Editing a minibinder against a flagellar basal-body/hook protein

The target was a flagellar basal-body/hook protein C-terminal domain-containing protein from Rhodospirillales: MSIETSIQIALSGLAVATQRMTNTAHNTANIHSPAGAPEAAADGTGRERKFLPLDVVSIASDKVGANTVSKVRNPAVVNRYDPSAADSDEQGMVVRGNVSHTAESIALVIAYRQFQSNLTALRIANEMSQSTLDIKS

The starting design was an 85-residue minibinder: SDLFDLIMAVVYLDDDDVDDLVEAFYEAAIEESKDNEELNKEIKKEKKYYEKNKHHMSKSKIIAPLIPVLVKVLKYQTKKILNNN

Modelled complex:
């Protein structure tokens, strides 16, 4: 594996890790938001914006490194009991994103560790590239 | 690494006592970005928003903006490695 290929793999891993951290922010910000597909507003004035949680998933590719996209989580929504919520039904139930603080915190730790690992690999590969250049100069 | 550790402390500490940790996070992020004027301004703006709105923010609303700030600082550090200067 060449030094340049090692750099490309590390940069790809950093990109995946940052996307995972970004999705955690999106999901955390909306843990209490109304969730699901957009629907017409109850008063008929327009479509409500609704939250959908995101995960990073792998897709097939010929390219070096990770190839991923963000995709709506499955299942995307759950029912919760919250009779004080403005959007609760007659049984006190609301529809929320399939998000928990604990699960998002674990995902954040994993994504950050992935970032650190790829950053270390990038530093090593970059130092090797610098040393090779210095020798030839 | 200090920034990540501060986020995790905010996540796990009782809701009533997080302000000092969030302030420390923003101050550290502002220091880490001092040589990047655009990023530094963005982080100061986020700190200002937190200061104005913190009494009306749930814990999830407090935590969620910290993560993009961390990501931006990490991306800046990565670019510095690639430039190696």
């Amino acid at each position: 594996m060449s030094i340049e290929t090692s750099i490309q793999i590390a940069l790809s891993g950093l990109a995946v890790a940052t996307q995972r951290m970004t999705n955690t922010a999106h999901n955390t910000a909306n843990i209490h938001s109304p969730a699901g597909a957009p629907e017409a507003a109850a008063d008929g004035t327009g479509r409500e914006r609704k939250f959908l949680p995101l995960d990073v998933v792998s897709i097939a590719s010929d390219k070096v490194g990770a190839n991923t996209v963000s995709k709506v989580r499955n299942p995307a929504v759950v029912n919760r009991y919250d009779p004080s919520a403005a959007d609760s039904d007659e049984q006190g139930m609301v529809v929320r994103g399939n998000v928990s603080h604990t699960a998002e915190s674990i995902a954040l730790v994993i994504a950050y560790r992935q970032f650190q690992s790829n950053l270390t690999a990038l530093r090593i590969a970059n130092e090797m590239s610098q040393s090779t250049l210095d020798i030839k100069s | 690494s200090d920034l990540f550790d501060l986020i995790m402390a905010v996540v796990y500490l009782d809701d009533d006592d997080v302000d000092d940790l969030v302030e420390a996070f923003y101050e550290a992020a502002i220091e880490e970005s001092k040589d990047n004027e655009e990023l530094n301004k963005e982080i100061k703006k986020e700190k200002k928003y937190y200061e104005k709105n913190k009494h009306h923010m749930s814990k999830s609303k407090i935590i969620a903006p910290l993560i993009p700030v961390l990501v931006k600082v990490l991306k800046y550090q990565t670019k510095k490695i690639l430039n190696n200067n």

The site was a long, largely helical surface formed by two stretches of the target, one including T18, M21, A25, T28 and A29, the other L108, V109, Y112, F115, L119 and L122. The binder laid its fourth helix along this surface, while F4 and M8 of its first helix met the patch around target V109. All structures and binding outcomes described here came from computational prediction, and none was measured.

Each candidate was made by editing the working design, meaning the best binder so far, and was compared with it.

1. With A64F/L74Y/K75A, predicted affinity was far lower. Binder A64 had rested against target T28 and A29, L74 against target M21, Y112 and F115, and K75 against target T18. The candidate could not be placed reliably on the target. The two new rings may have crowded the interface while alanine removed packing, but no single edit could be blamed.

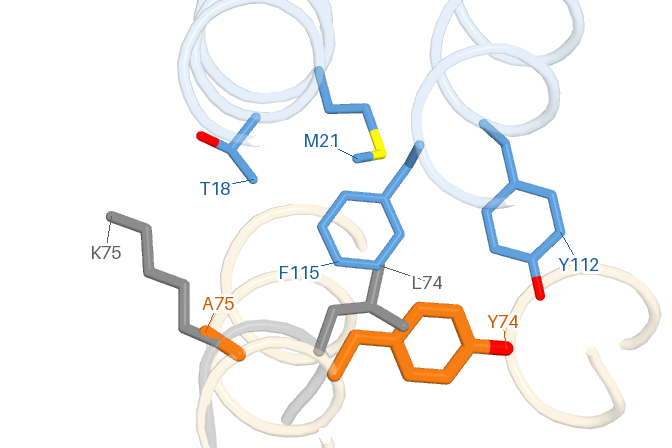
L74Y and K75A overlaid on the earlier pose near target T18, M21, Y112 and F115, with old side chains gray, new ones orange and target residues blue. In every panel, a dashed line is a polar contact in that particular model; the text follows the consensus of the predictions, so the two can differ.

2. F4I sent computed binding sharply down. The binder's phenylalanine had lain against target L108, V109 and Y112, and with isoleucine no trustworthy binding arrangement emerged. Isoleucine is also hydrophobic, but smaller and branched near the backbone, so this patch probably depended on the reach and flat face of the ring.

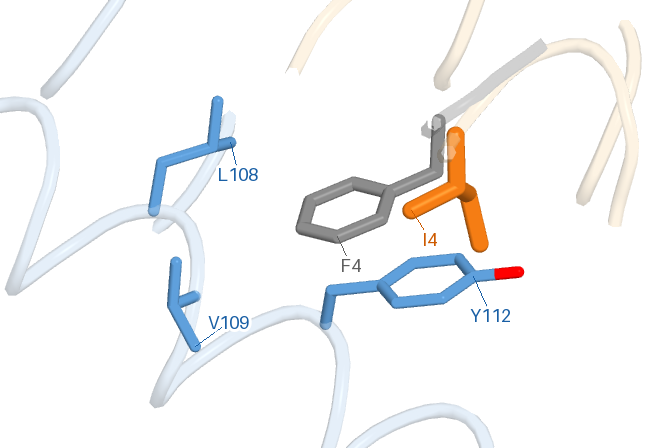
F4I overlaid on the earlier pose, beside target L108, V109 and Y112.

3. S60R was strongly disfavored by the calculation. The small serine in the binder's fourth helix had sat against target T28, whereas the arginine candidate had no dependable placement. A long, charged side chain may have been hard to fit where the two proteins approached so closely.

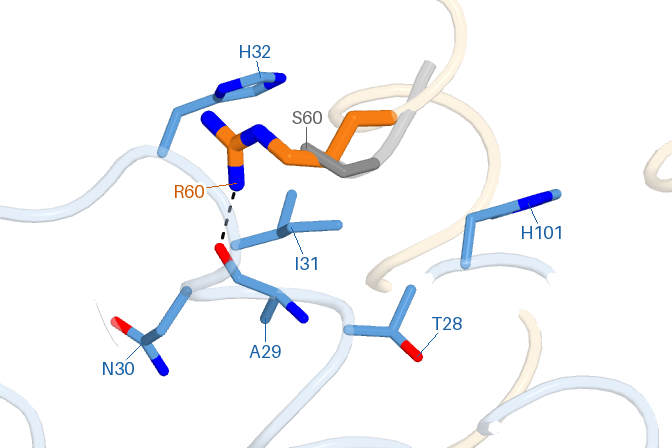
S60R with target T28, A29, N30, I31, H32 and H101.

4. For L70I/K75R/I81V, predicted affinity decreased greatly. Binder L70 had only grazed target M21 and Y112, and K75 had met target T18. Binder I81 had nestled among target L119, R123 and N126, with a backbone hydrogen bond to the last. The new complex was too uncertain to interpret. Shortening I81 plausibly cost packing, though any of these seemingly conservative edits could have contributed.

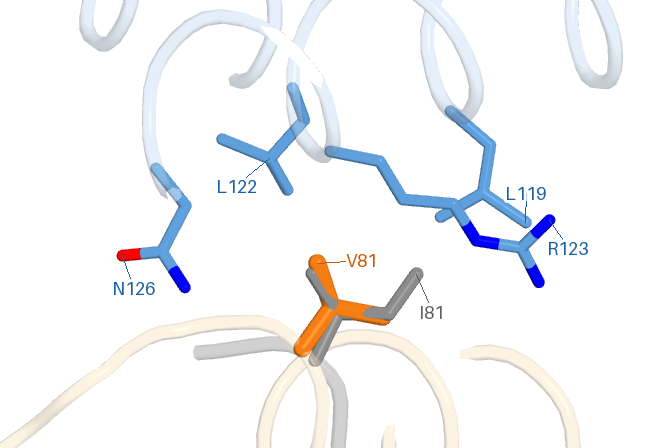
I81V with target L119, L122, R123 and N126.

5. The predicted effect of Y12V/A64V/T78N was strongly negative. Binder Y12 had brushed target S105, A64 had met target T28 and A29, and T78 had lightly touched target L11, L14, F115, L119 and L122. No reliable complex emerged. An amide might suit that oily patch poorly, and valine might crowd position 64, but the effects were not separated.

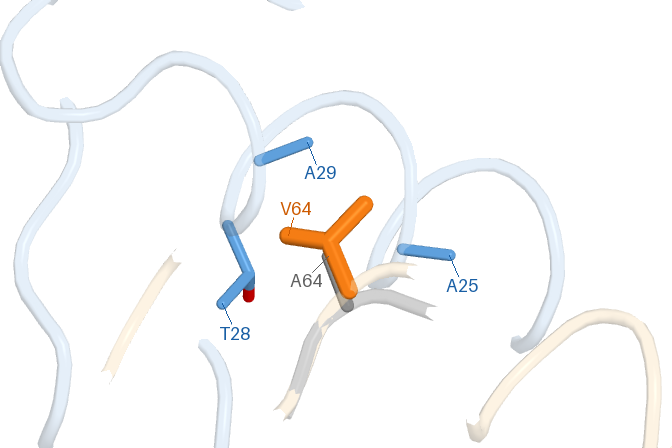
A64V overlaid on the earlier pose, near target A25, T28 and A29.

6. K47L left predicted affinity about the same and was not kept. Neither lysine nor leucine at this position in the binder's third helix held a contact with the target, which may explain why removing a charge mattered so little.

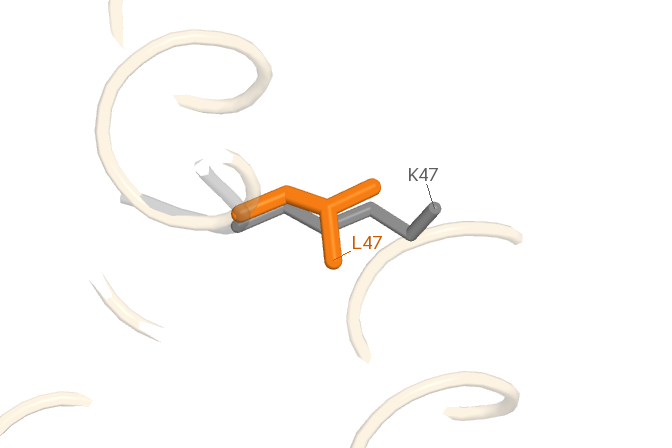
K47L, with no target residue close enough to draw.

7. Computed binding went far down with L74V. The binder's leucine had fitted against target M21, Y112 and F115, while the valine candidate could not be positioned with confidence. Valine is one carbon shorter and less comfortable in a helix, so it probably failed to fill this hydrophobic cluster. Here, unlike in candidate 1, position 74 alone accounted for the loss.

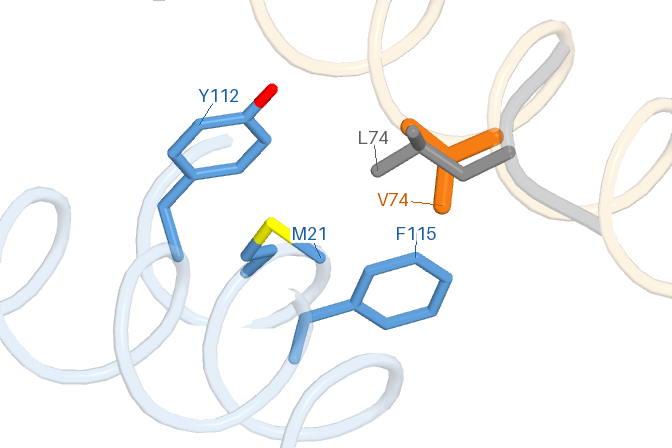
L74V with target M21, Y112 and F115.

8. The predicted effect of I63V was neutral, and the edit was set aside. Binder I63, in the fourth helix, had just skimmed target T28, and valine made no lasting contact. Losing a carbon seemed harmless at the margin of the interface.

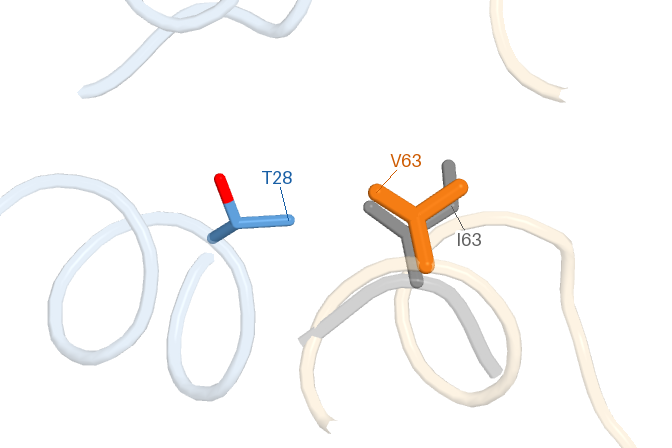
I63V beside target T28.

9. F4Y made predicted affinity much lower. Phenylalanine had reached target L108, V109 and Y112, but tyrosine retained only Y112. The hydrogen bond from binder K61 to the backbone of target A29 also disappeared. A hydroxyl is costly to bury without a partner, and it may have pushed the ring off the nonpolar patch.

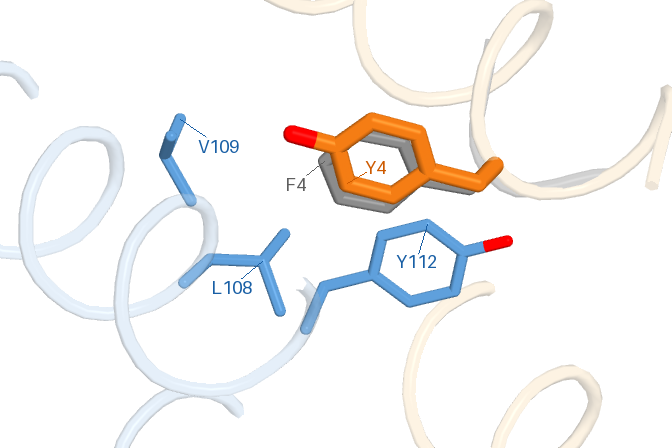
F4Y with target L108, V109 and Y112.

10. With A24D/I30L/V73F, predicted affinity increased, and this candidate replaced the start as the working design. Binder positions 24 and 30 lay in the second helix and 73 in the fourth, and none engaged the target consistently before or after. The contacts therefore did not explain the gain. A change in the binder's own packing was possible, but no individual edit could be credited.

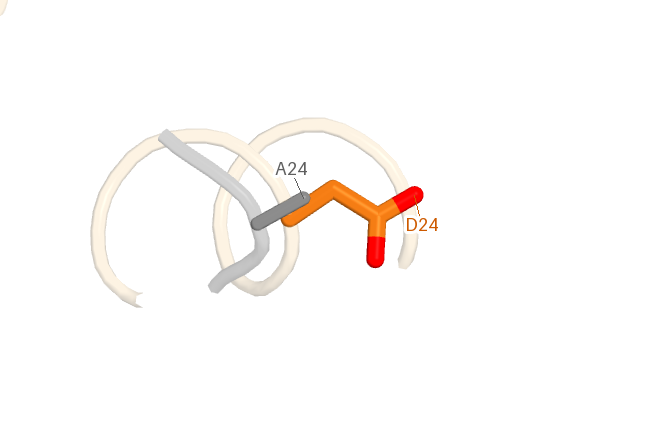
A24D, with no target residue within drawing range.

11. I81L left computed binding essentially unchanged, so isoleucine stayed. Both side chains lay against target L119, L122, R123 and N126, although the backbone hydrogen bond to N126 was absent with leucine. Hydrophobic bulk apparently mattered more at this end of the fourth helix than the branching pattern or that bond.

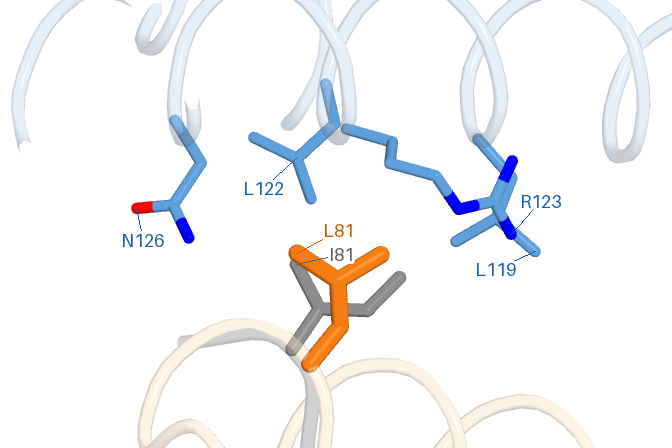
I81L with target L119, L122, R123 and N126.

12. L6K was favored by the calculation and joined the working design. Neither residue at this first-helix position had a persistent target contact, and the only contact change was that binder I63 stopped resting on target T28. That offered no clear explanation. Lysine may simply have suited a solvent-facing position better than leucine.

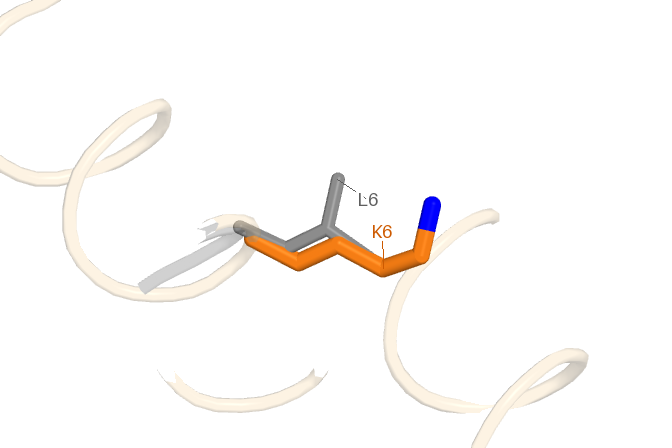
L6K, with no target residue near enough to show.

13. After P68L, predicted affinity held level, and the edit was not carried forward. The binder's proline had touched target A25, and leucine reached target T22 as well. Elsewhere on the fourth helix, A64 exchanged target T28 for A25, and I67 lost target T24. The gains and losses may have cancelled.

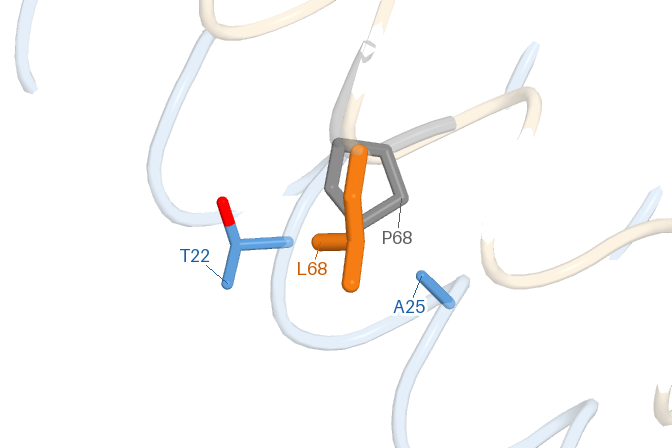
P68L with target T22 and A25.

14. A9K/E51K/P65G was neither favored nor disfavored by the calculation, leaving the working design in place. None of these binder positions had a stable target contact in either form. Binder A64 gained target A25, I67 lost target T24, and K61 lost its hydrogen bond to target A29. That bond thus looked dispensable here, suggesting that its loss was not the main problem in candidate 9.

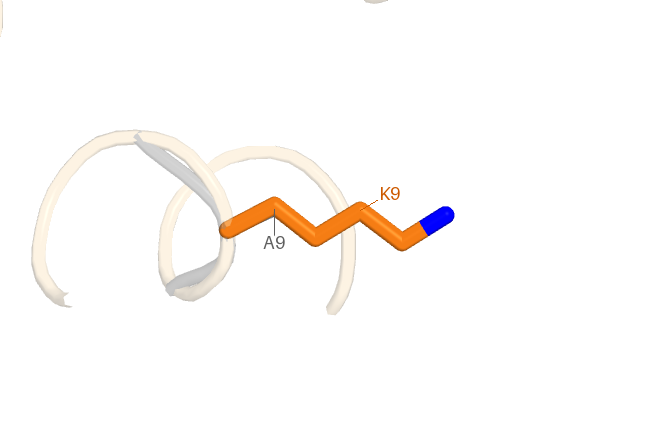
A9K, with no target residue close enough to appear.

15. M8L decreased predicted affinity and was dropped. Methionine in the binder's first helix had pressed against target V109, which leucine only grazed. The longer, flexible, unbranched side chain probably spanned a gap that leucine could not, despite their similar hydrophobic character.

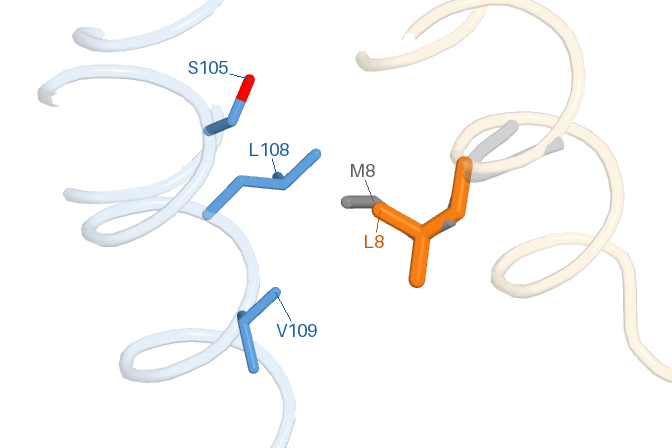
M8L with target S105, L108 and V109.

16. F4Y, now made in the updated working design, had a negative predicted effect and was not retained. The ring again kept target Y112 while losing L108 and V109, and binder M8 shifted from target V109 to L108. The penalty was milder than in candidate 9, but the repeated pattern supported the inference that this patch accommodated a hydroxyl poorly.

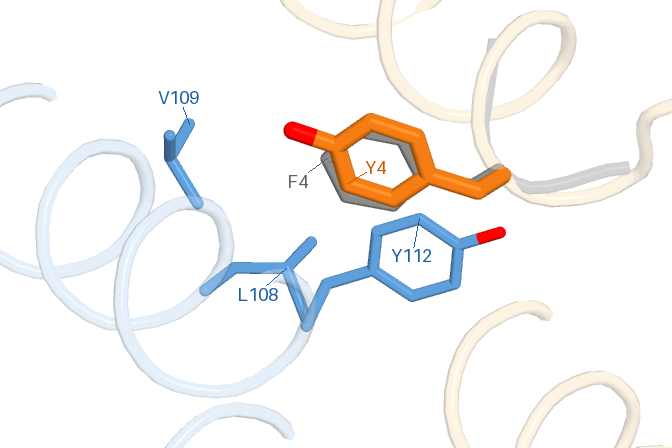
F4Y beside target L108, V109 and Y112.

17. With E51K alone, computed binding stayed about where it was, and glutamate remained. This residue in the binder's third helix had no sustained contact with the target in either form. As in candidate 14, the charge reversal was probably too remote from the interface to matter.

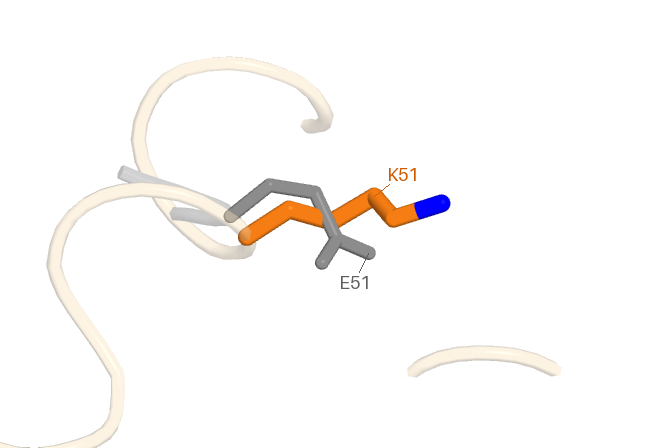
E51K, with no target residue near enough to draw.

The best design overall carried L6K/A24D/I30L/V73F, and its predicted affinity was far higher than that of the start. Its interface was modelled with confidence, although none of the four edited residues touched the target steadily.

Its sequence was: SDLFDKIMAVVYLDDDDVDDLVEDFYEAALEESKDNEELNKEIKKEKKYYEKNKHHMSKSKIIAPLIPVLVKFLKYQTKKILNNN

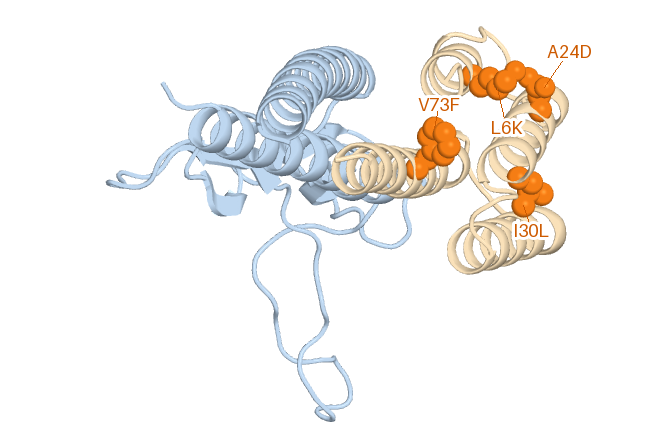
The whole final complex, with the target pale blue, the binder pale orange and side chains that differ from the start as orange spheres.

For this target, the predictions favored a long helix presenting closely fitted, mostly hydrophobic side chains, supported by another helix. The clearest preferences were binder F4, a nonpolar ring against target L108, V109 and Y112; binder L74, a full-length leucine against target M21, Y112 and F115; and binder M8, a flexible chain reaching target V109. Binder position 81 accepted isoleucine or leucine against target L119 and L122, and position 68 accepted proline or leucine. Binder I67 and V71 also covered target M21 but were never varied.

Near target T28 and A29, the predictions favored keeping binder S60 and A64 small, though the evidence for A64 came only from combined edits. They argued against isoleucine or tyrosine at binder position 4, leucine at 8, arginine at 60 and valine at 74. Higher predicted affinity came from preserving the contacting side chains and editing positions outside the interface.